The target is the periplasmic heavy metal sensor from Acidobacteriota bacterium.

Target sequence: MKSFRFRLLIAGLAVLMGTVAGHSQTAEDAPPPPPMHGHHMGMGMGMGGHMAFLAKQLNLTDDQKSQMKAVWQKESPTMKPLFQQQRLIDQQLRQYVEGSFDQDKVQALANQKAQIQAQMTVAETRIHNQMYQLLTPDQQGQLKQIEAKHEARMQQHMNQQPAPPPEQ

Starting binder: SDEDEEKKRLFQQALPAVKELLSIYDELKEERKKKGEDDKEINELLDEVEDQFQMIFDLMKENNLDFDDMKEMFNVFIDN

Co-folded model of the target and the binder:
């Protein structure tokens, strides 16, 4: 009988290598410490985490799956340009990190990035709202429990004095 | 750019690994049915896979993968 722990270690390592390639170190630690921080990890762009829970853990019907794919496809004309613009701004900012700093130009880029991030937050919230509305009340309750359990595990990994987990 | 092509190539290697995580998740759920819903080891493994699912999309965004990559990953979750 193959060990689930070994398979999980190998698959998790491969996923980590494929998703953090630009920042990749050695991947000897299969479960990376989850980053509970980061300036862009706040509230605005939790799209991936919620969607992974929705897609696999809620026993979606085939009709729900089709409609959720349609939500993502409908938002592509809005989101693709925003991702492209953010990436271009980050490339320009990197030039000021590696070269001569210019306060006025960096400030202008930072202001543009903030406006792009606000638009991304609006569009992400719209995607999440539309996908949430496709769920039954029972599925919505399950999602809240999954999120609360995950948050409690993240707080335990930080080993800080956590606030009690919210009851669902 | 060459950096962008490198990131996309590595991302394409992550997709089979995500499908394997989804397979592991399904197999663990089946094993839980056989052993009982309160089996501690199986529930801990399910929790670990769920935590990795949560982390994937946050890491993709942090590492500047584009919206098409996020959509492709979402479709992998939906289809598997």
């Amino acid at each position: 009988m193959k060990s689930f722990r070994f398979r999980l270690l190998i698959a998790g390592l491969a996923v980590l290598m494929g998703t953090v390639a630009g920042h990749s170190q050695t991947a000897e630690d299969a479960p990376p410490p989850p980053p509970m921080h980061g300036h862009h990890m706040g509230m605005g762009m939790g799209m991936g985490g919620h969607m992974a829970f929705l897609a696999k853990q809620l026993n979606l019907t085939d009709d729900q799956k089709s409609q959720m794919k349609a939500v993502w496809q409908k938002e592509s004309p809005t989101m693709k340009p925003l991702f492209q613009q953010q990436r271009l701004i980050d490339q320009q900012l990197r030039q000021y990190v590696e070269g001569s700093f210019d306060q006025d130009k960096v400030q202008a880029l930072a202001n543009q990035k903030a406006q792009i991030q606000a638009q991304m937050t609006v569009a992400e919230t719209r995607i999440h709202n539309q996908m949430y509305q496709l769920l039954t009340p029972d599925q919505q309750g399950q999602l809240k429990q999954i999120e609360a359990k995950h948050e409690a595990r993240m707080q335990q990994h930080m080993n800080q004095q956590p606030a009690p987990p919210p009851e669902q | 750019s060459d950096e962008d092509e490198e990131k996309k190539r590595l991302f394409q290697q992550a997709l089979p690994a995500v499908k394997e995580l989804l397979s592991i998740y399904d197999e663990l759920k089946e094993e839980r049915k056989k052993k009982g819903e309160d089996d501690k080891e199986i529930n801990e493994l399910l929790d670990e896979v769920e935590d990795q699912f949560q982390m994937i999309f946050d890491l993709m965004k942090e590492n500047n993968l584009d919206f098409d990559d996020m959509k492709e990953m979402f479709n992998v979750f939906i289809d598997n």

All structures and outcomes here are computational predictions of the binding interface, not measurements.

## Candidate 1

What happens when binder Gln54 changes to Phe?

Result: The mutation is predicted to strengthen binding. Gln54 rests against target Phe53 and His150. The ring keeps both and adds Met45, His50, Ile146 and Glu147, probably filling a partly hydrophobic pocket. This candidate replaces the starting binder as the reference, the design to build on and compare against.

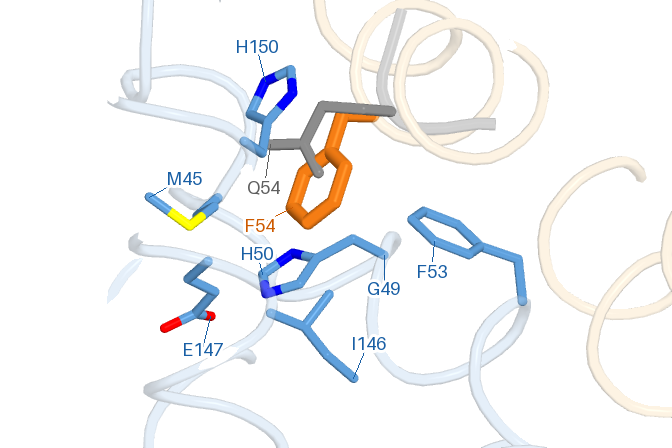
Gln54 to Phe near target His50, Phe53, Ile146 and His150, with the old side chain gray, the new one orange and target residues blue. Here and below, any dashes link polar atoms that lie close in one sampled model; the discussion ignores those that don't recur across predictions.

## Candidate 2

How does the binder fare with Leu28 to Pro and Phe74 to Leu?

Result: It is predicted to bind more weakly. Position 28 loses target Phe4, position 74 keeps Trp72 but loses partners including Met68 and Met131, and the binder shifts. Proline may distort the first helix and leucine may underfill the aromatic site, but neither effect is isolated.

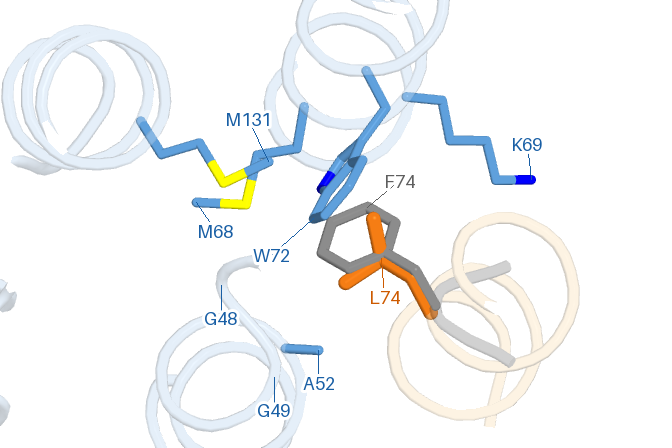
Phe74 to Leu beside target Met68, Trp72 and Met131.

## Candidate 3

What follows from binder Glu3 to Thr and Glu62 to Ser?

Result: Predicted binding is essentially unchanged, so the reference stays. Position 3 has no lasting target contact in either form, and position 62 gives up only a faint touch on target Met36 and His39.

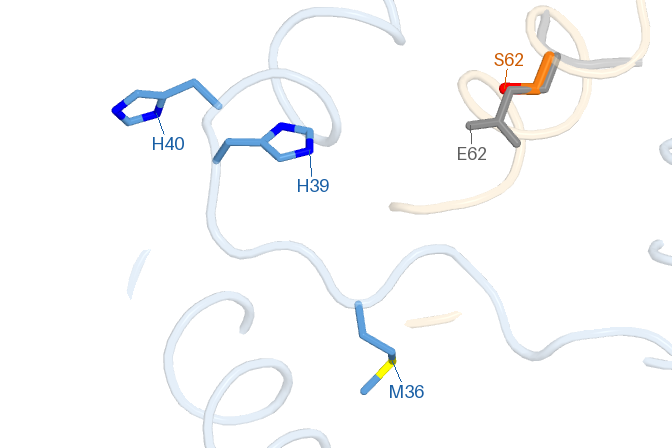
Glu62 to Ser near target Met36, His39 and His40.

## Candidate 4

What do binder Glu50 to Thr and Met73 to Leu do together?

Result: They are predicted to stabilize the complex, and both enter the reference. Position 50 trades a salt bridge with target Arg153 for a hydrogen bond and packing with Gln57, while binder Glu44 picks up Arg153. Leu73 meets target Phe53, whereas Met73 had no consistent partner. The gain could come from the polar rearrangement, the hydrophobic contact or both.

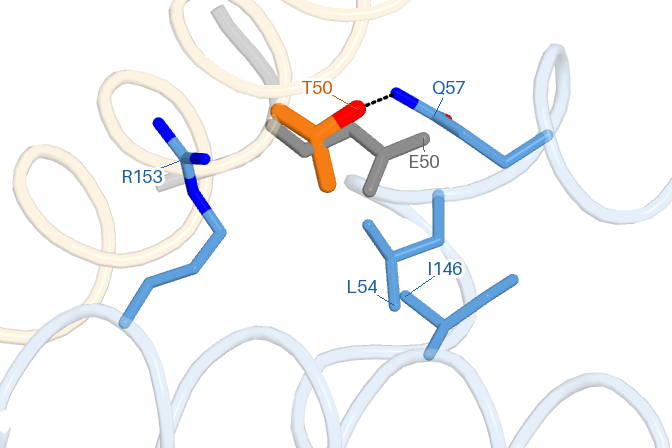
Glu50 to Thr with target Gln57 and Arg153.

## Candidate 5

Does binder Lys61 to Ile make a difference?

Result: The candidate is predicted to bind about as well as the reference and is not kept. A salt bridge to target Glu124 gives way to a glancing contact with Met47, suggesting that this charge pair is dispensable.

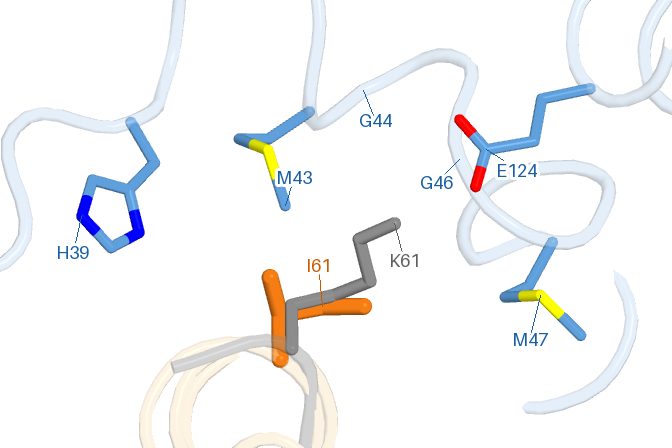
Lys61 to Ile near target Met47 and Glu124.

## Candidate 6

What is the effect of binder Met70 to Glu with Asn80 to Ser?

Result: The pair is predicted to impair binding severely. Met70 lies against target Trp72 and Phe83. Glutamate stays there and hydrogen bonds to the target's Gly48 backbone, but burying its charge is probably costly. Position 80 hydrogen bonds to target Lys56 before and after.

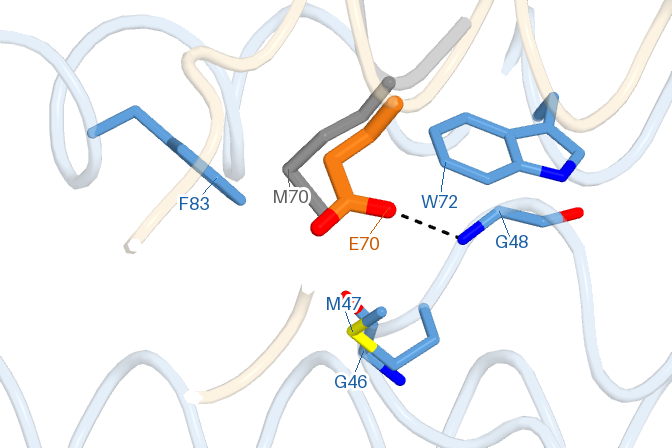
Met70 to Glu beside target Gly48, Trp72 and Phe83.

## Candidate 7

How does binder Ser23 to Lys affect the complex?

Result: Predicted stability hardly moves, and the reference stands. Both side chains only graze target Arg7, as expected at the edge of an interface.

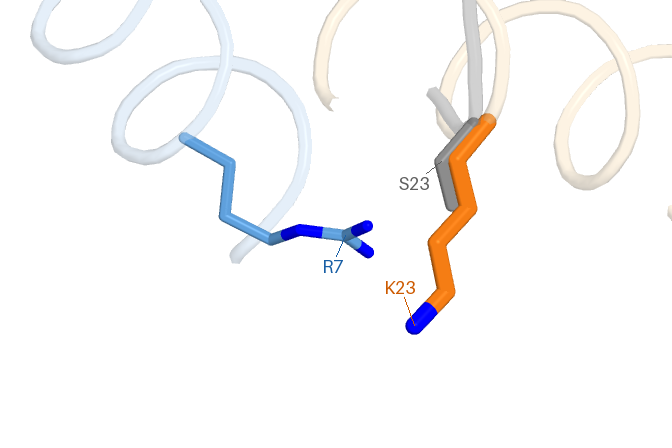
Ser23 to Lys near target Arg7.

## Candidate 8

What does binder Met70 to Glu do alone?

Result: It is predicted to weaken binding greatly, so no second mutation is needed for a large loss. Contacts with target Trp72 and Phe83 persist, and the Gly48 hydrogen bond appears again. That bond probably cannot repay the cost of stripping water from a carboxylate beside aromatic rings.

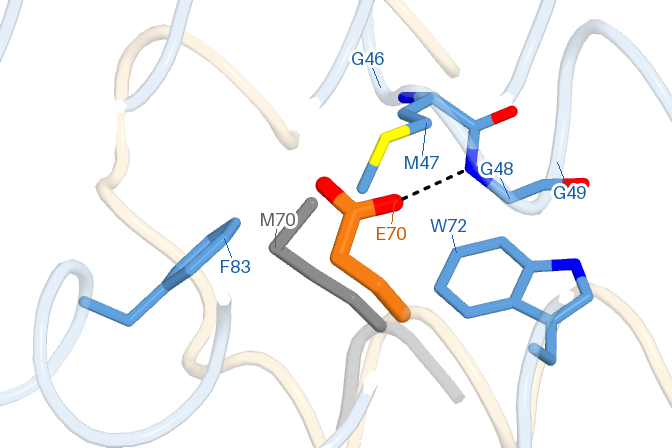
Met70 to Glu with target Gly48, Trp72 and Phe83.

## Candidate 9

What if binder Lys35 to Arg accompanies Met70 to Glu?

Result: This candidate is predicted to bind far worse. Arg35 settles against target Met1, which lysine only brushed, but that evidently does not offset placing Glu70 against target Trp72 and Phe83.

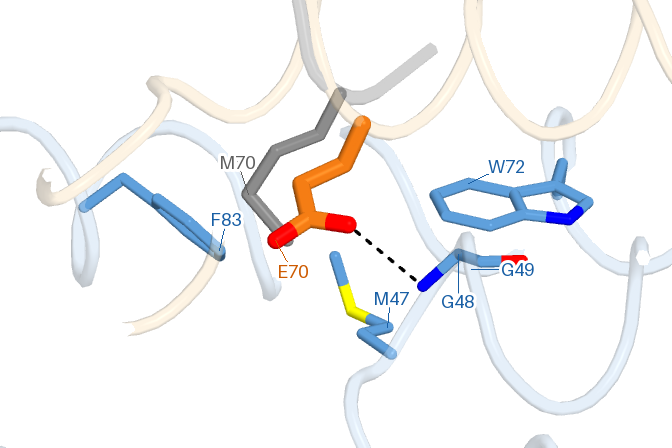
Met70 to Glu among target Met47, Gly48, Trp72 and Phe83.

## Candidate 10

How does the binder respond to Leu28 to Arg and Asn64 to Met?

Result: The mutations are predicted to destabilize the complex sharply. Position 28 loses target Phe4, loop position 64 loses marginal contacts with Gln86, Arg87 and Asp90, and the binder sits differently. Charged arginine may be a poor substitute for leucine against a ring, though its share of the loss is uncertain.

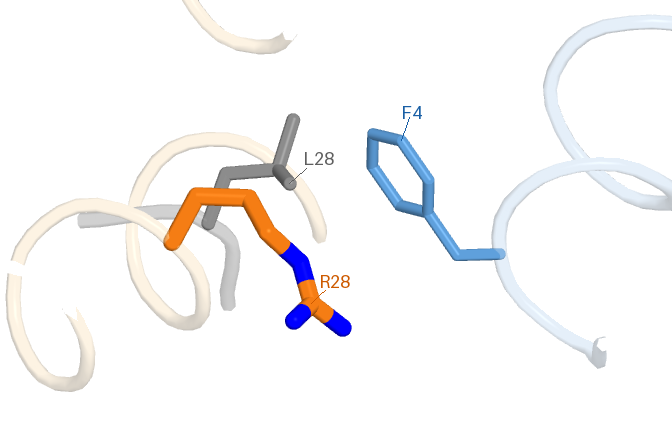
Leu28 to Arg near target Phe4.

## Candidate 11

What comes of binder Leu45 to Gln and Asn64 to Lys?

Result: Binding is predicted to stay about level, and neither is adopted. Position 45 leaves target Arg5 and only skims Phe6, while Lys64 turns a faint contact with target Asp90 into a salt bridge. The effects may cancel, or both may be small.

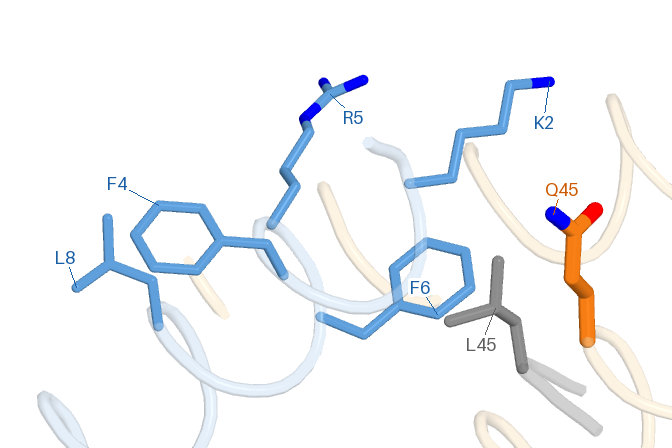
Leu45 to Gln beside target Arg5 and Phe6.

## Candidate 12

What happens with binder Leu28 to Val and Asp68 to Leu?

Result: The candidate is predicted to bind much more weakly. Val28 still reaches target Phe4, and Leu68 lies against target Lys80 without aspartate's salt bridge. The lost charge pair may matter, as may valine's shorter reach and lower helix preference.

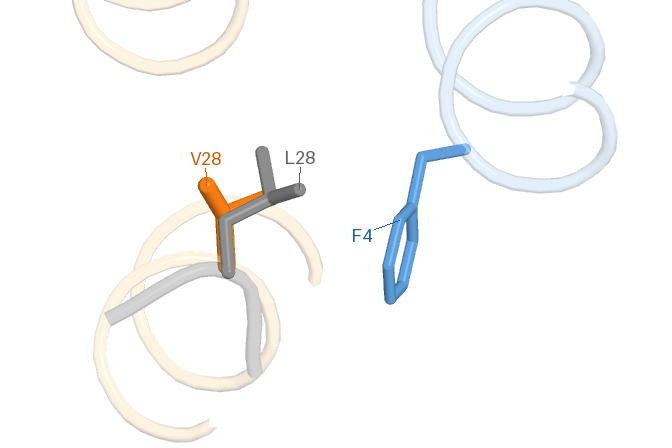
Leu28 to Val beside target Phe4.

## Candidate 13

How does binder Phe77 to Val compare with the reference?

Result: It is predicted to bind worse. Valine keeps the contact with target Phe53 and adds Ala52, so its partners alone do not explain the loss. Ring-to-ring packing may be better here, and binder Ala17 and Glu20 also lose touch with target Ala11.

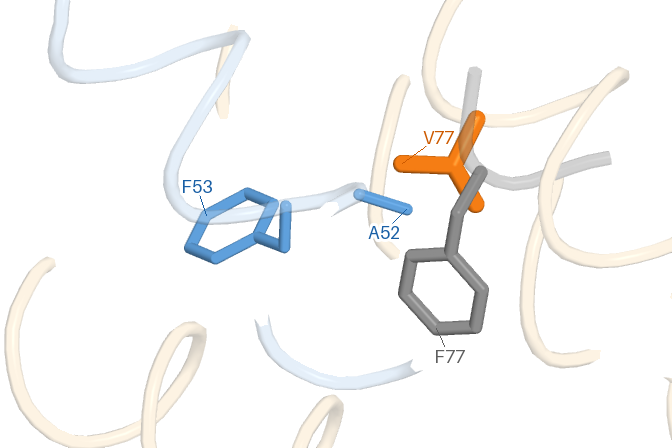
Phe77 to Val with target Ala52 and Phe53.

## Candidate 14

What do binder Glu44 to Asp and Asn75 to Gly change?

Result: They are predicted to weaken binding substantially. The shorter Asp44 loses the salt bridge to target Arg153, and position 75 loses a slight contact with target Lys69. Glycine may also loosen the third helix, so either mutation could be responsible.

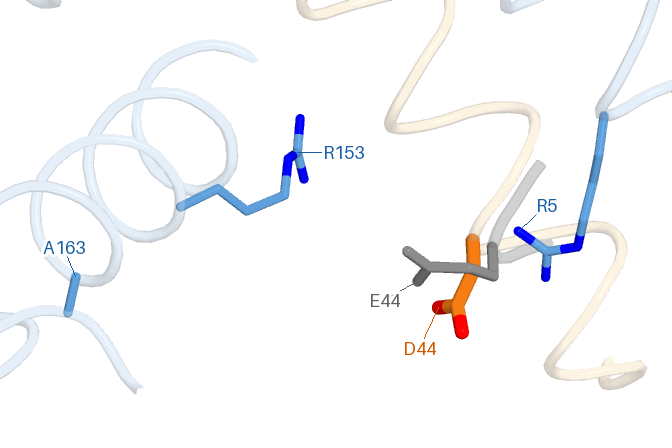
Glu44 to Asp near target Arg5 and Arg153.

## Candidate 15

Where do binder Glu27 to Ala and Leu65 to Tyr lead?

Result: Together they are predicted to impair binding. Ala27 retains target Phe4 but loses the salt bridge to Arg7. Loop position 65 moves from grazing target Phe83 to contacting Thr19 and hydrogen bonding to the Gly18 backbone. The lost charge pair may outweigh these additions.

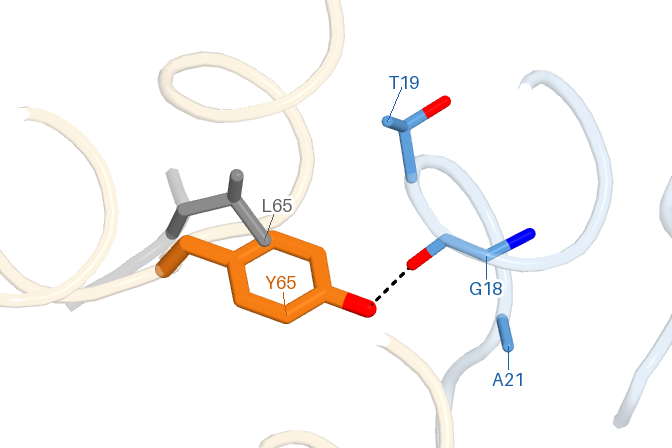
Leu65 to Tyr beside target Gly18 and Thr19.

## What the target wants

The best design is candidate 4, which carries Glu50 to Thr, Gln54 to Phe and Met73 to Leu. It is predicted to bind far more tightly than the starting binder, with a confidently modelled interface.

Final binder: SDEDEEKKRLFQQALPAVKELLSIYDELKEERKKKGEDDKEINELLDEVTDQFFMIFDLMKENNLDFDDMKELFNVFIDN

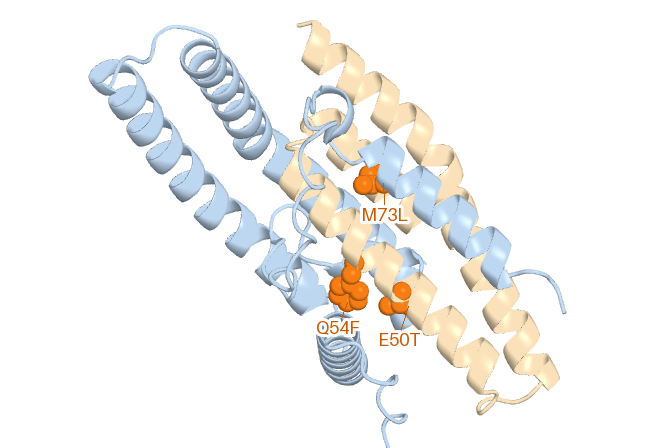
The final complex, with the target pale blue, the binder pale orange and the mutated side chains as orange spheres.

The predictions favor hydrophobic side chains against the target's aromatic patches. Single mutations support binder Phe54 near target His50, Ile146 and His150, binder Met70 against target Trp72 and Phe83, and binder Phe77 against target Phe53. Binder Thr50, a small polar partner for target Gln57, and nonpolar Leu73 are favored as a pair.

With less certainty, since they change only alongside other residues, the predictions favor keeping binder Leu28 and Phe74, along with the acids Glu27, Glu44 and Asp68 that face target Arg7, Arg153 and Lys80, respectively. Binder positions 3, 23, 45, 61 and 62 appear to tolerate the substitutions tried.

The clearest thing to avoid is a negative charge at binder position 70. Shrinking the interface phenylalanines or putting proline or glycine into the helices also accompanies weaker predicted binding.